Q: A lone tryptophan sits among the tyrosines and asparagines of a mostly helical site on the target, a Streptomyces tetratricopeptide repeat protein.

The target sequence is: EFTDLLHDQLRILGPDHPDTLTTRNNIACRRGEAGDATAAVQALTDLLHDQLQVLGPDHRTTLSTRYNIAYWRGQAGDAARAVQAFTDLLPDQLRILGPDHPDTLSTRYNLASSRAEAGDAAGAVQALADLSDHMTRLLGFDHPNVQRVRRSLNHWQKQAQNFG

The starting minibinder, 89 residues long, is: RRRLDLSDLDEDDVDFIVDEFFDPDGEDDRNNFRGLFGPPNLRGLAAIRSRFDVEDEDDPDADRIWELASFASDREDFRRLLREEIRRR

Here is the predicted structure of the unmutated complex.
């Protein structure tokens, strides 16, 4: 169904149209959700190449694709490459989107989670605590996203104590 | 070509935007589980560009809608946040 839409968009709008690029992103993410994170990473990497040429490195959509690549690498079990990709992305998001933007906060969260999965639970705990404090000031303690960060913080605190 | 202006949106526009970010049936809407931390679903932004003839994905008001959707707790929270943002304009 996205595949049929993509074929129509390529024919009517062309390969460089923003809607065509968005559909490619959505197809890739659906593949990852269906359990094929490797296919998602491959499709998103091809998309990123085109977005860099068409939209440039600072475009919001280009940043979103870099985030998605990092996310799906983590889901594929490659925590080390996820950490590298989120680490490379975060300064650009801070510069372009700012520290309070949801995409920046999402990167901080997933970077911390990927660090923990790569074996740095102590570093993850510190990053999640800092993120929790920031988001509490921004959204309030009872906000579901703050509670989600706090649950992750508690989880990794327990893991760090068990090896500590 | 065009920039989105939140102050021009009416209630039909609000209904459209809410439906594109939060599926009313709840069956195929990753926004119900996306929360802040999952992979972004760019369908809503694409729908906004098409409906309102917005030229650039970097449009500030379109990005503001994205921010509100990302922080919303659910569909009705998003509707409330969007209405408040429009009223502020």
């Amino acid at each position: 169904e996205f595949t049929d839409l993509l074929h129509d968009q390529l024919r009517i709008l062309g390969p460089d149209h923003p809607d065509t690029l968005t559909t490619r992103n959505n197809i890739a993410c659906r593949r990852g959700e269906a359990g094929d994170a490797t296919a998602a990473v491959q499709a998103l990497t091809d998309l990123l190449h085109d977005q860099l040429q068409v939209l440039g490195p600072d475009h919001r959509t280009t940043l979103s694709t870099r985030y998605n690549i990092a996310y799906w690498r983590g889901q594929a079990g490659d925590a080390a490459r996820a950490v590298q990709a989120f680490t490379d992305l975060l300064p650009d998001q801070l510069r372009i989107l700012g520290p309070d933007h949801p995409d920046t906060l999402s990167t901080r969260y997933n970077l911390a989670s990927s660090r923990a999965e790569a074996g740095d639970a102590a570093g993850a705990v510190q990053a999640l605590a800092d993120l929790s404090d920031h988001m509490t000031r921004l959204l309030g303690f009872d906000h579901p996203n703050v509670q989600r960060v706090r649950r992750s913080l508690n989880h990794w605190q327990k893991q760090a104590q068990n090896f500590g | 070509r065009r920039r989105l202006d939140l102050s021009d949106l009416d209630e039909d526009d609000v209904d459209f935007i809410v439906d594109e970010f939060f599926d009313p049936d709840g069956e195929d809407d990753r926004n119900n589980f996306r929360g802040l931390f999952g992979p972004p679903n760019l369908r809503g932004l694409a729908a906004i560009r098409s409906r309102f003839d917005v030229e650039d994905e970097d449009d500030p008001d379109a990005d503001r809608i994205w921010e509100l959707a990302s922080f919303a707790s659910d569909r009705e929270d998003f509707r409330r946040l969007l209405r408040e943002e429009i009223r502020r304009r």

What kind of evidence is there for how mutations affect this pair?

A: Every structure, and every gain, loss or tie in binding, is computed rather than measured. Each design is made from the best one so far, the incumbent, and compared with it.

Q: Is Pro39Leu/Leu42Tyr/Asp63Tyr an upgrade over the starting binder?

A: No, it's a large predicted downgrade. In the binder's loop, Leu39 adds contacts with target Cys29 and Asn68, while Tyr42 trades target Thr22 and Asn26 for Ser64. On the binder's third helix, Tyr63 loses the salt bridge to target Arg60 and the hydrogen bond to His101. This design alone can't apportion the blame.

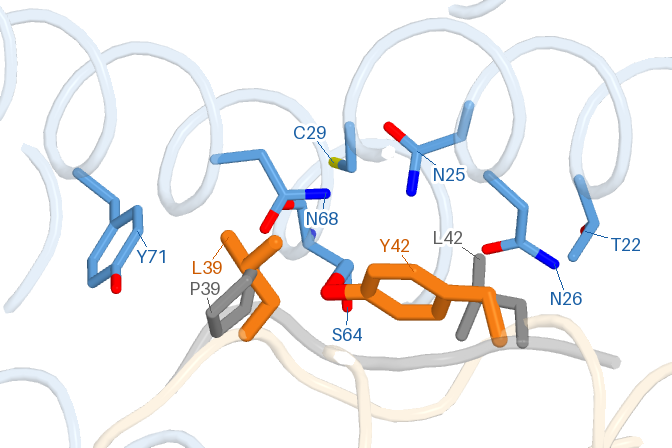
Pro39Leu and Leu42Tyr, with old side chains gray, new ones orange, and target residues including Asn26, Ser64 and Asn68 blue. Each close-up shows one of several predicted models, with close polar atoms joined by dashes; the text follows the consensus of the predictions, so the two can differ.

Q: Does the binder bind better with Phe71Tyr?

A: No, it's predicted to bind worse. The new ring, on the third helix, hydrogen-bonds to the backbone of target Asp100 but leaves Leu105, and the binder's loop loses contacts too. A hydroxyl may sit awkwardly in this largely nonpolar patch.

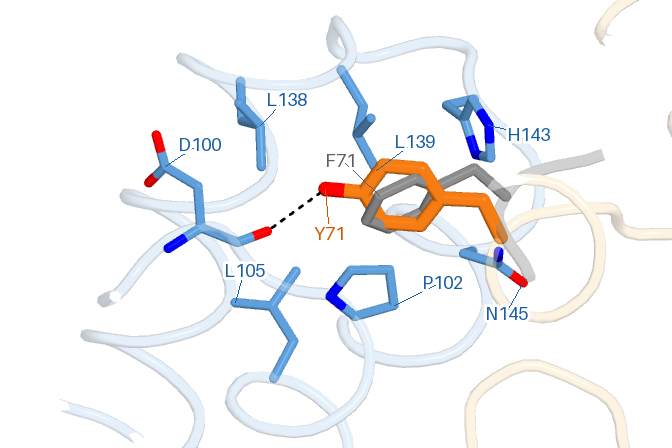
Phe71Tyr beside target Asp100, Pro102, Leu105 and Leu139.

Q: Does Pro39Leu/Pro40Leu/Asp63Tyr improve binding, or is it a liability?

A: It's a predicted liability. Both leucines touch more of the target than the prolines do, but Tyr63 again gives up the salt bridge to target Arg60, and binder Asp58 and Trp66 lose hydrogen bonds. Those polar losses may outweigh the extra packing.

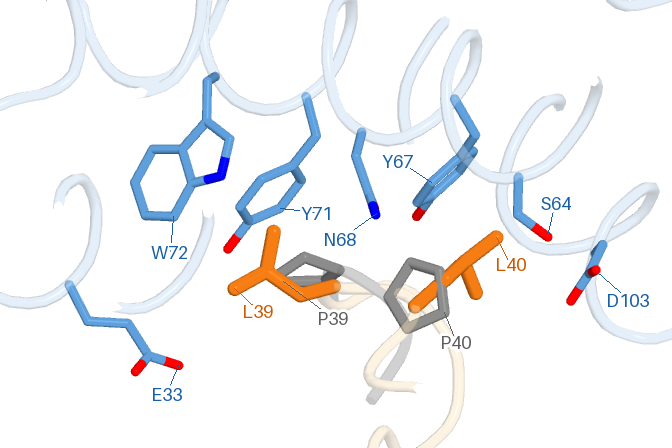
Pro39Leu and Pro40Leu near target Tyr67, Asn68, Tyr71 and Trp72.

Q: Is Asp28Ser an upgrade over the incumbent?

A: No, it's modelled as a sideways move. Neither residue makes lasting contact with the target from this loop position, and the starting design stays.

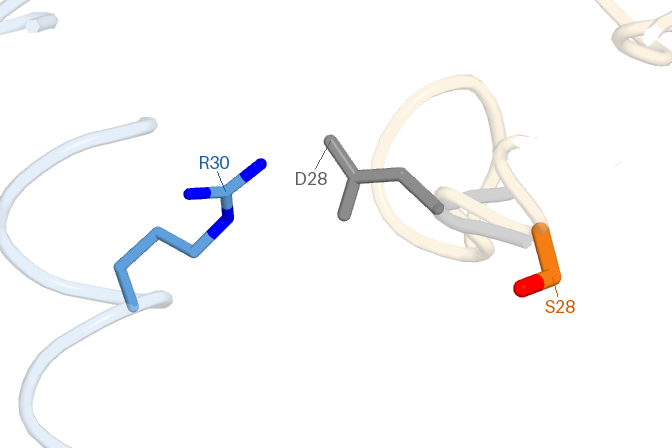
Asp28Ser with target Arg30.

Q: Is binding better with Gly35Asp?

A: Yes, it's predicted to be better. The loop glycine has no stable partner, whereas aspartate forms a salt bridge with target Arg148, the likely source of the gain. Asp35 is carried forward.

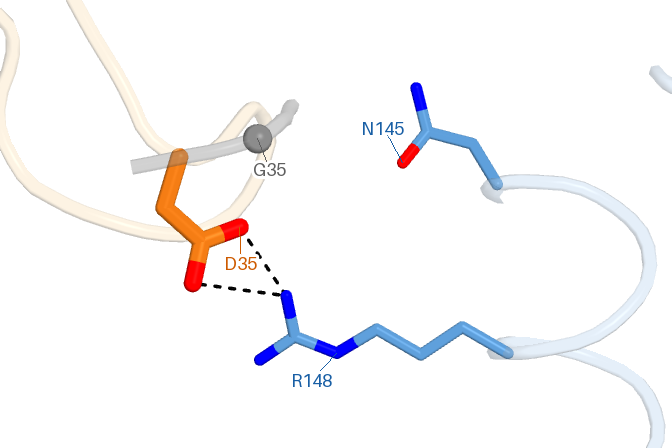
Gly35Asp near target Asn145 and Arg148.

Q: Does Arg43Phe help or hurt?

A: Neither; its computed effect is neutral, and it isn't kept. On the binder's second helix, arginine only grazes target Asn26, while phenylalanine rests against both Asn26 and Phe2. The contacts don't explain why that earns nothing.

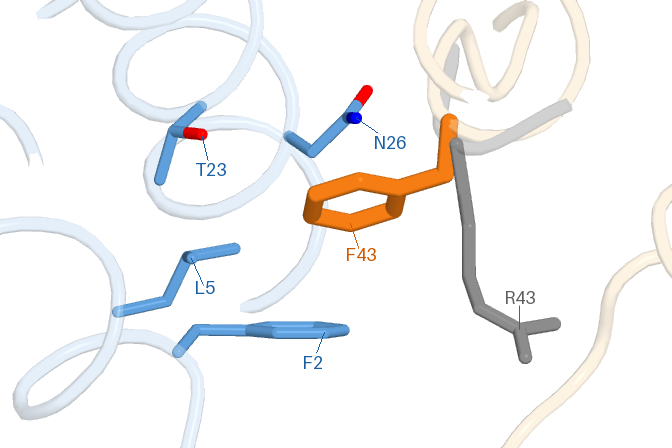
Arg43Phe beside target Phe2 and Asn26.

Q: Is Phe37Lys/Ala46Arg/Glu67Asp an upgrade?

A: No, it's a steep predicted downgrade, with no reliable placement on the target. In the incumbent, loop residue Phe37 nestles among target Tyr109, Met135, Arg148 and Val149, Ala46 touches target Thr22, and Glu67 meets target His101 and Pro102. Putting a charge in the ring's place is plausibly costly, but the three mutations aren't separated.

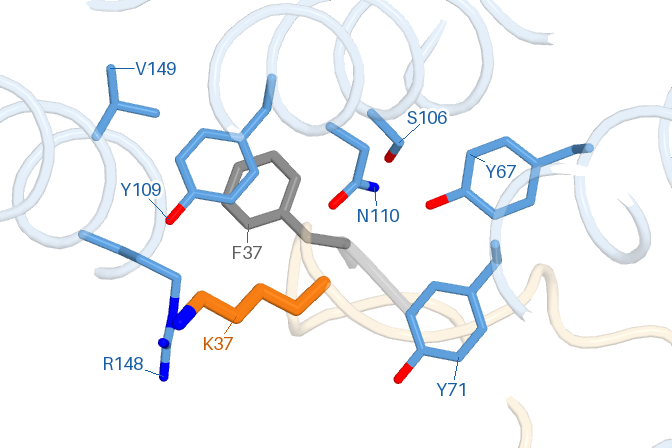
Phe37Lys with target Tyr109, Arg148 and Val149.

Q: Does the binder do better with Asp63Tyr alone?

A: No, predicted binding is far worse. Tyrosine still lies against target Arg60 and His101, but the salt bridge and hydrogen bond are gone. The carboxylate appears to matter, which suggests that its loss also hurts the earlier combinations.

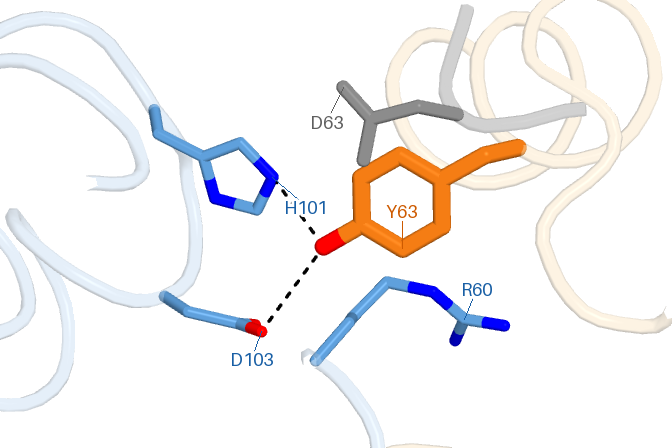
Asp63Tyr beside target Arg60, His101 and Asp103.

Q: Is Asp58His an improvement or a liability?

A: It's a liability in the predictions. The binder's loop aspartate hydrogen-bonds to the backbone of target Arg60, while histidine bonds to target His59 instead. That backbone bond, or the negative charge near an arginine, may be worth more.

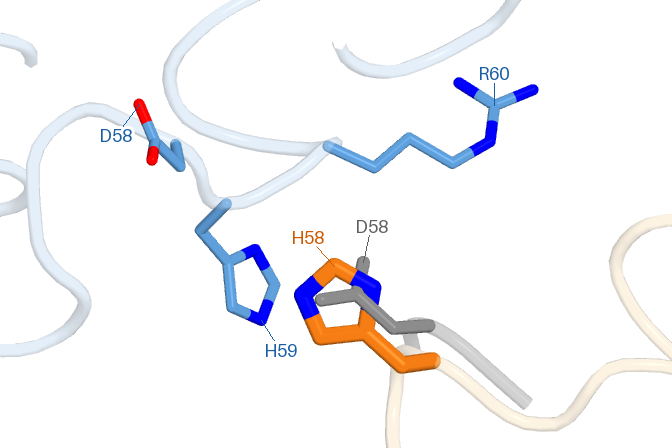
Binder mutation Asp58His near the target's own Asp58, His59 and Arg60.

Q: Is Phe37Ile/Glu57Asp/Asp63Lys an upgrade?

A: No, it's a large computed downgrade, and the bound arrangement is too uncertain to read. The design removes the Phe37 ring, shortens a side chain that hydrogen-bonds to target Thr61, and reverses the charge facing target Arg60. Any of these could contribute.

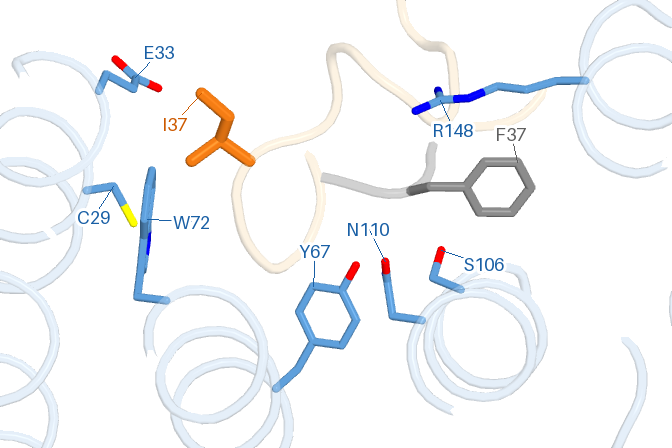
Phe37Ile laid onto the incumbent's pose, with target Tyr67, Ser106, Asn110 and Arg148.

Q: Does the binder bind better with Phe37Glu?

A: No, it's expected to bind worse. Glutamate gains a salt bridge to target Arg148 and a hydrogen bond to Tyr109, but loses most of the ring's packing and the backbone hydrogen bonds to target Tyr67 and Asn110. Charge pairing apparently can't substitute for filling this pocket.

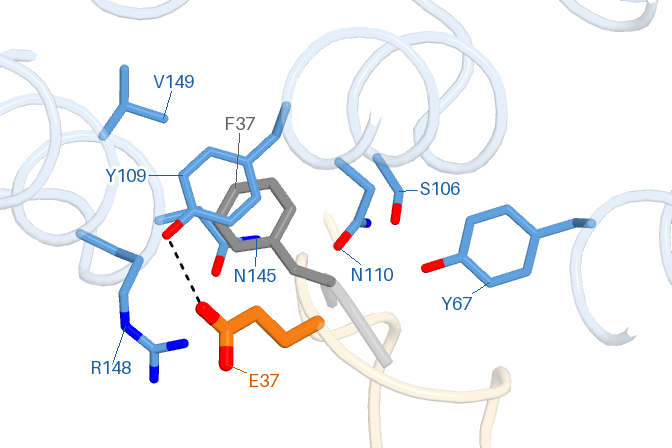
Phe37Glu among target Tyr67, Tyr109, Asn110 and Arg148.

Q: Does Pro40Met improve binding, or is it a liability?

A: It improves predicted binding and joins Asp35 in the incumbent. Proline touches target Tyr67; methionine also reaches Ser64 and Asp103, and its backbone hydrogen-bonds to target Asn25 and Asn68. A longer side chain and a freed backbone NH probably help. Leu40 makes similar contacts in its earlier design, where Asp63Tyr may mask a benefit.

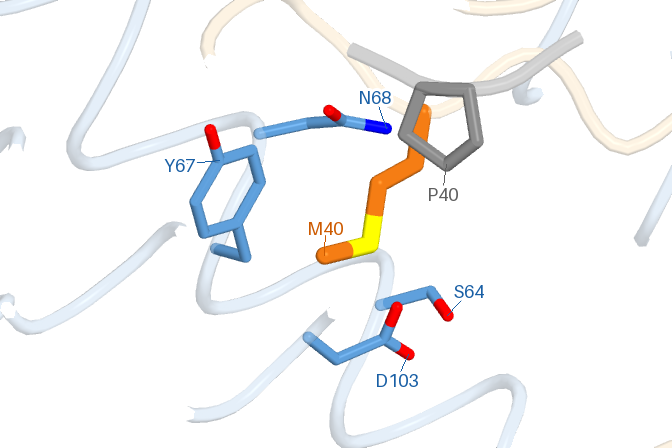
Pro40Met beside target Ser64, Tyr67, Asn68 and Asp103.

Q: Is Gly38Thr/Arg43Ala/Phe71Ile an upgrade?

A: No, it's a modelled downgrade. Thr38 keeps the backbone hydrogen bond to target Tyr67, but Ala43 loses the contact that Arg43 now makes with target Phe2, and Ile71 misses target Leu105. Lost packing is a plausible cause, though no mutation is isolated.

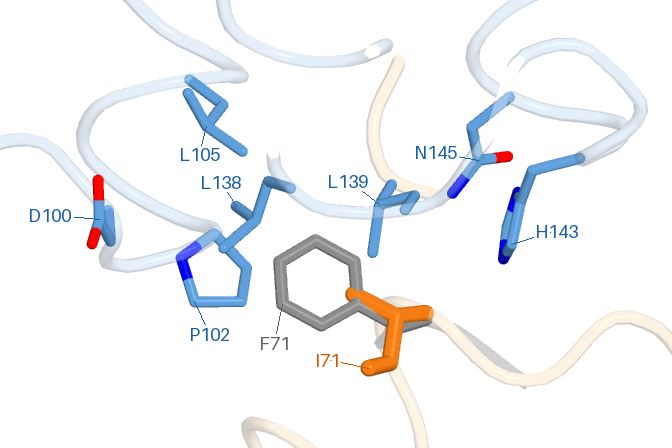
Phe71Ile near target Pro102, Leu105 and Leu139.

Q: Is binding better with Arg34Glu?

A: No, it's predicted to be about the same, so Arg34 stays. This loop position loses a salt bridge to target Asp103 and gains no partner, suggesting that the bridge contributes little.

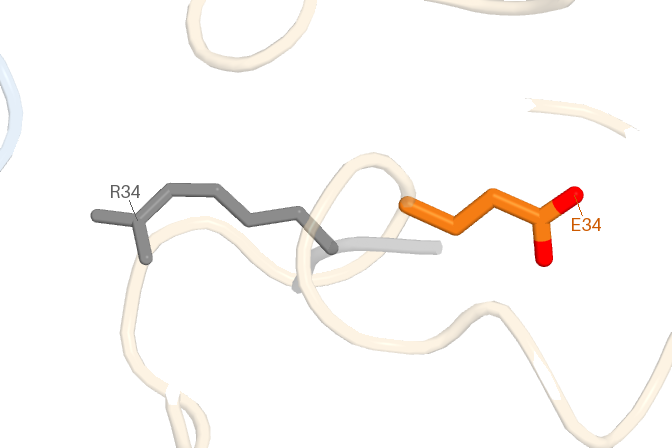
Arg34Glu, with the old binder laid onto the new pose and no target residue close enough to draw.

Q: Does Ser50Arg/Glu57Leu/Ser73Arg help or hurt?

A: It helps predicted binding, and all three mutations are kept. Arg50, on the second helix, reaches target Asp19, which serine doesn't. Leu57 rests on target Thr61, where the incumbent's glutamate touches Pro18. Arg73 settles against target His143 and Pro144, which serine only brushes. The added packing may explain the gain, but the credit belongs to the set.

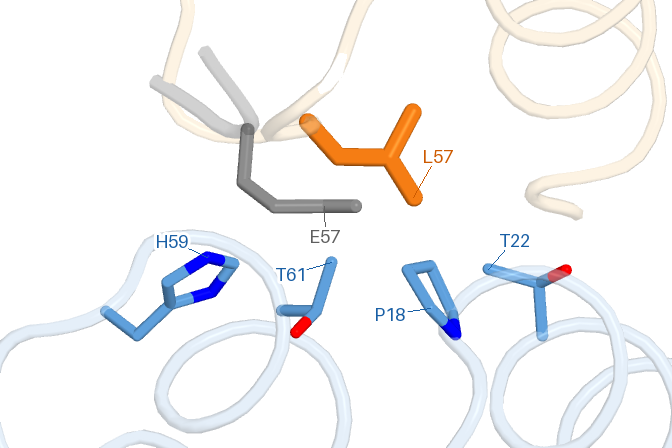
Glu57Leu near target Pro18, Thr22, His59 and Thr61.

Q: Is Arg34Thr/Phe37Tyr/Pro39Trp an upgrade?

A: No, it's a predicted sideways move, and the incumbent stands. Binder position 34 has no stable contact before or after. Tyr37 keeps most of the pocket, losing target Met135 but hydrogen-bonding to the Asn145 backbone, while Trp39 adds target Cys29 and Glu33. The effects may be small or may cancel.

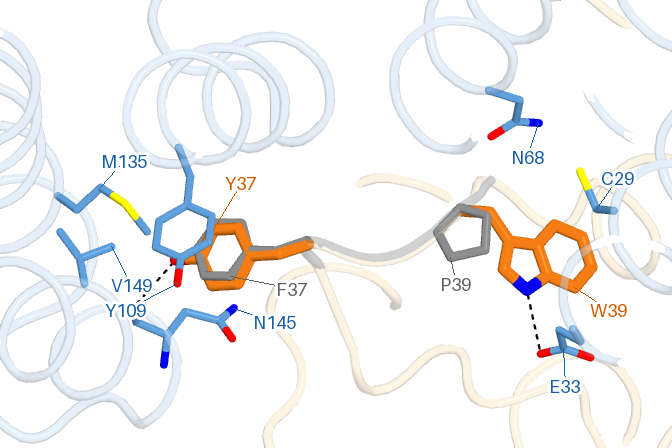
Phe37Tyr and Pro39Trp with target Cys29, Glu33, Met135 and Asn145.

Q: Which design is best overall?

A: It's the one carrying Gly35Asp/Pro40Met/Ser50Arg/Glu57Leu/Ser73Arg, which has a confidently modelled interface and is predicted to bind far better than the start.

Its sequence is: RRRLDLSDLDEDDVDFIVDEFFDPDGEDDRNNFRDLFGPMNLRGLAAIRRRFDVEDLDDPDADRIWELASFARDREDFRRLLREEIRRR

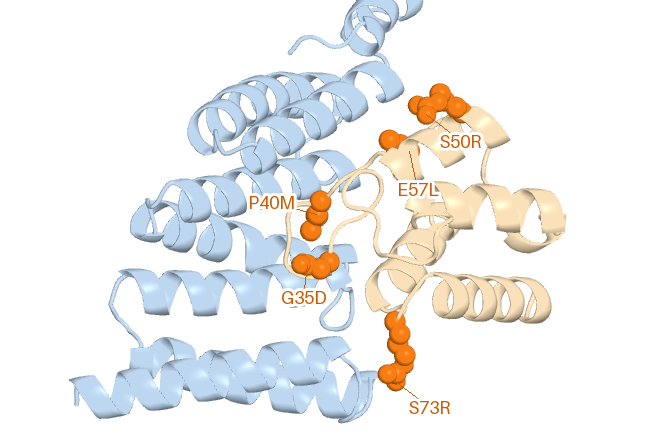
The whole final complex, with the target pale blue, the binder pale orange and side chains that differ from the start as orange spheres.

Q: What does this target want from a binder?

A: In the binder's loop, the predictions favor an aromatic ring at 37 for the pocket around target Tyr109, an aspartate at 35 for target Arg148, and a flexible, nonpolar methionine at 40 beside target Tyr67. On the third helix, they favor aspartate at 63, facing target Arg60 and His101, and phenylalanine at 71, against target Pro102, Leu105 and Leu139. Binder Arg50, Leu57 and Arg73 are favored as a group.

They disfavor a charge at binder position 37, tyrosine at 63 or 71, and histidine at 58. Extra contacts alone don't ensure better predicted binding, especially when an existing anchor is lost.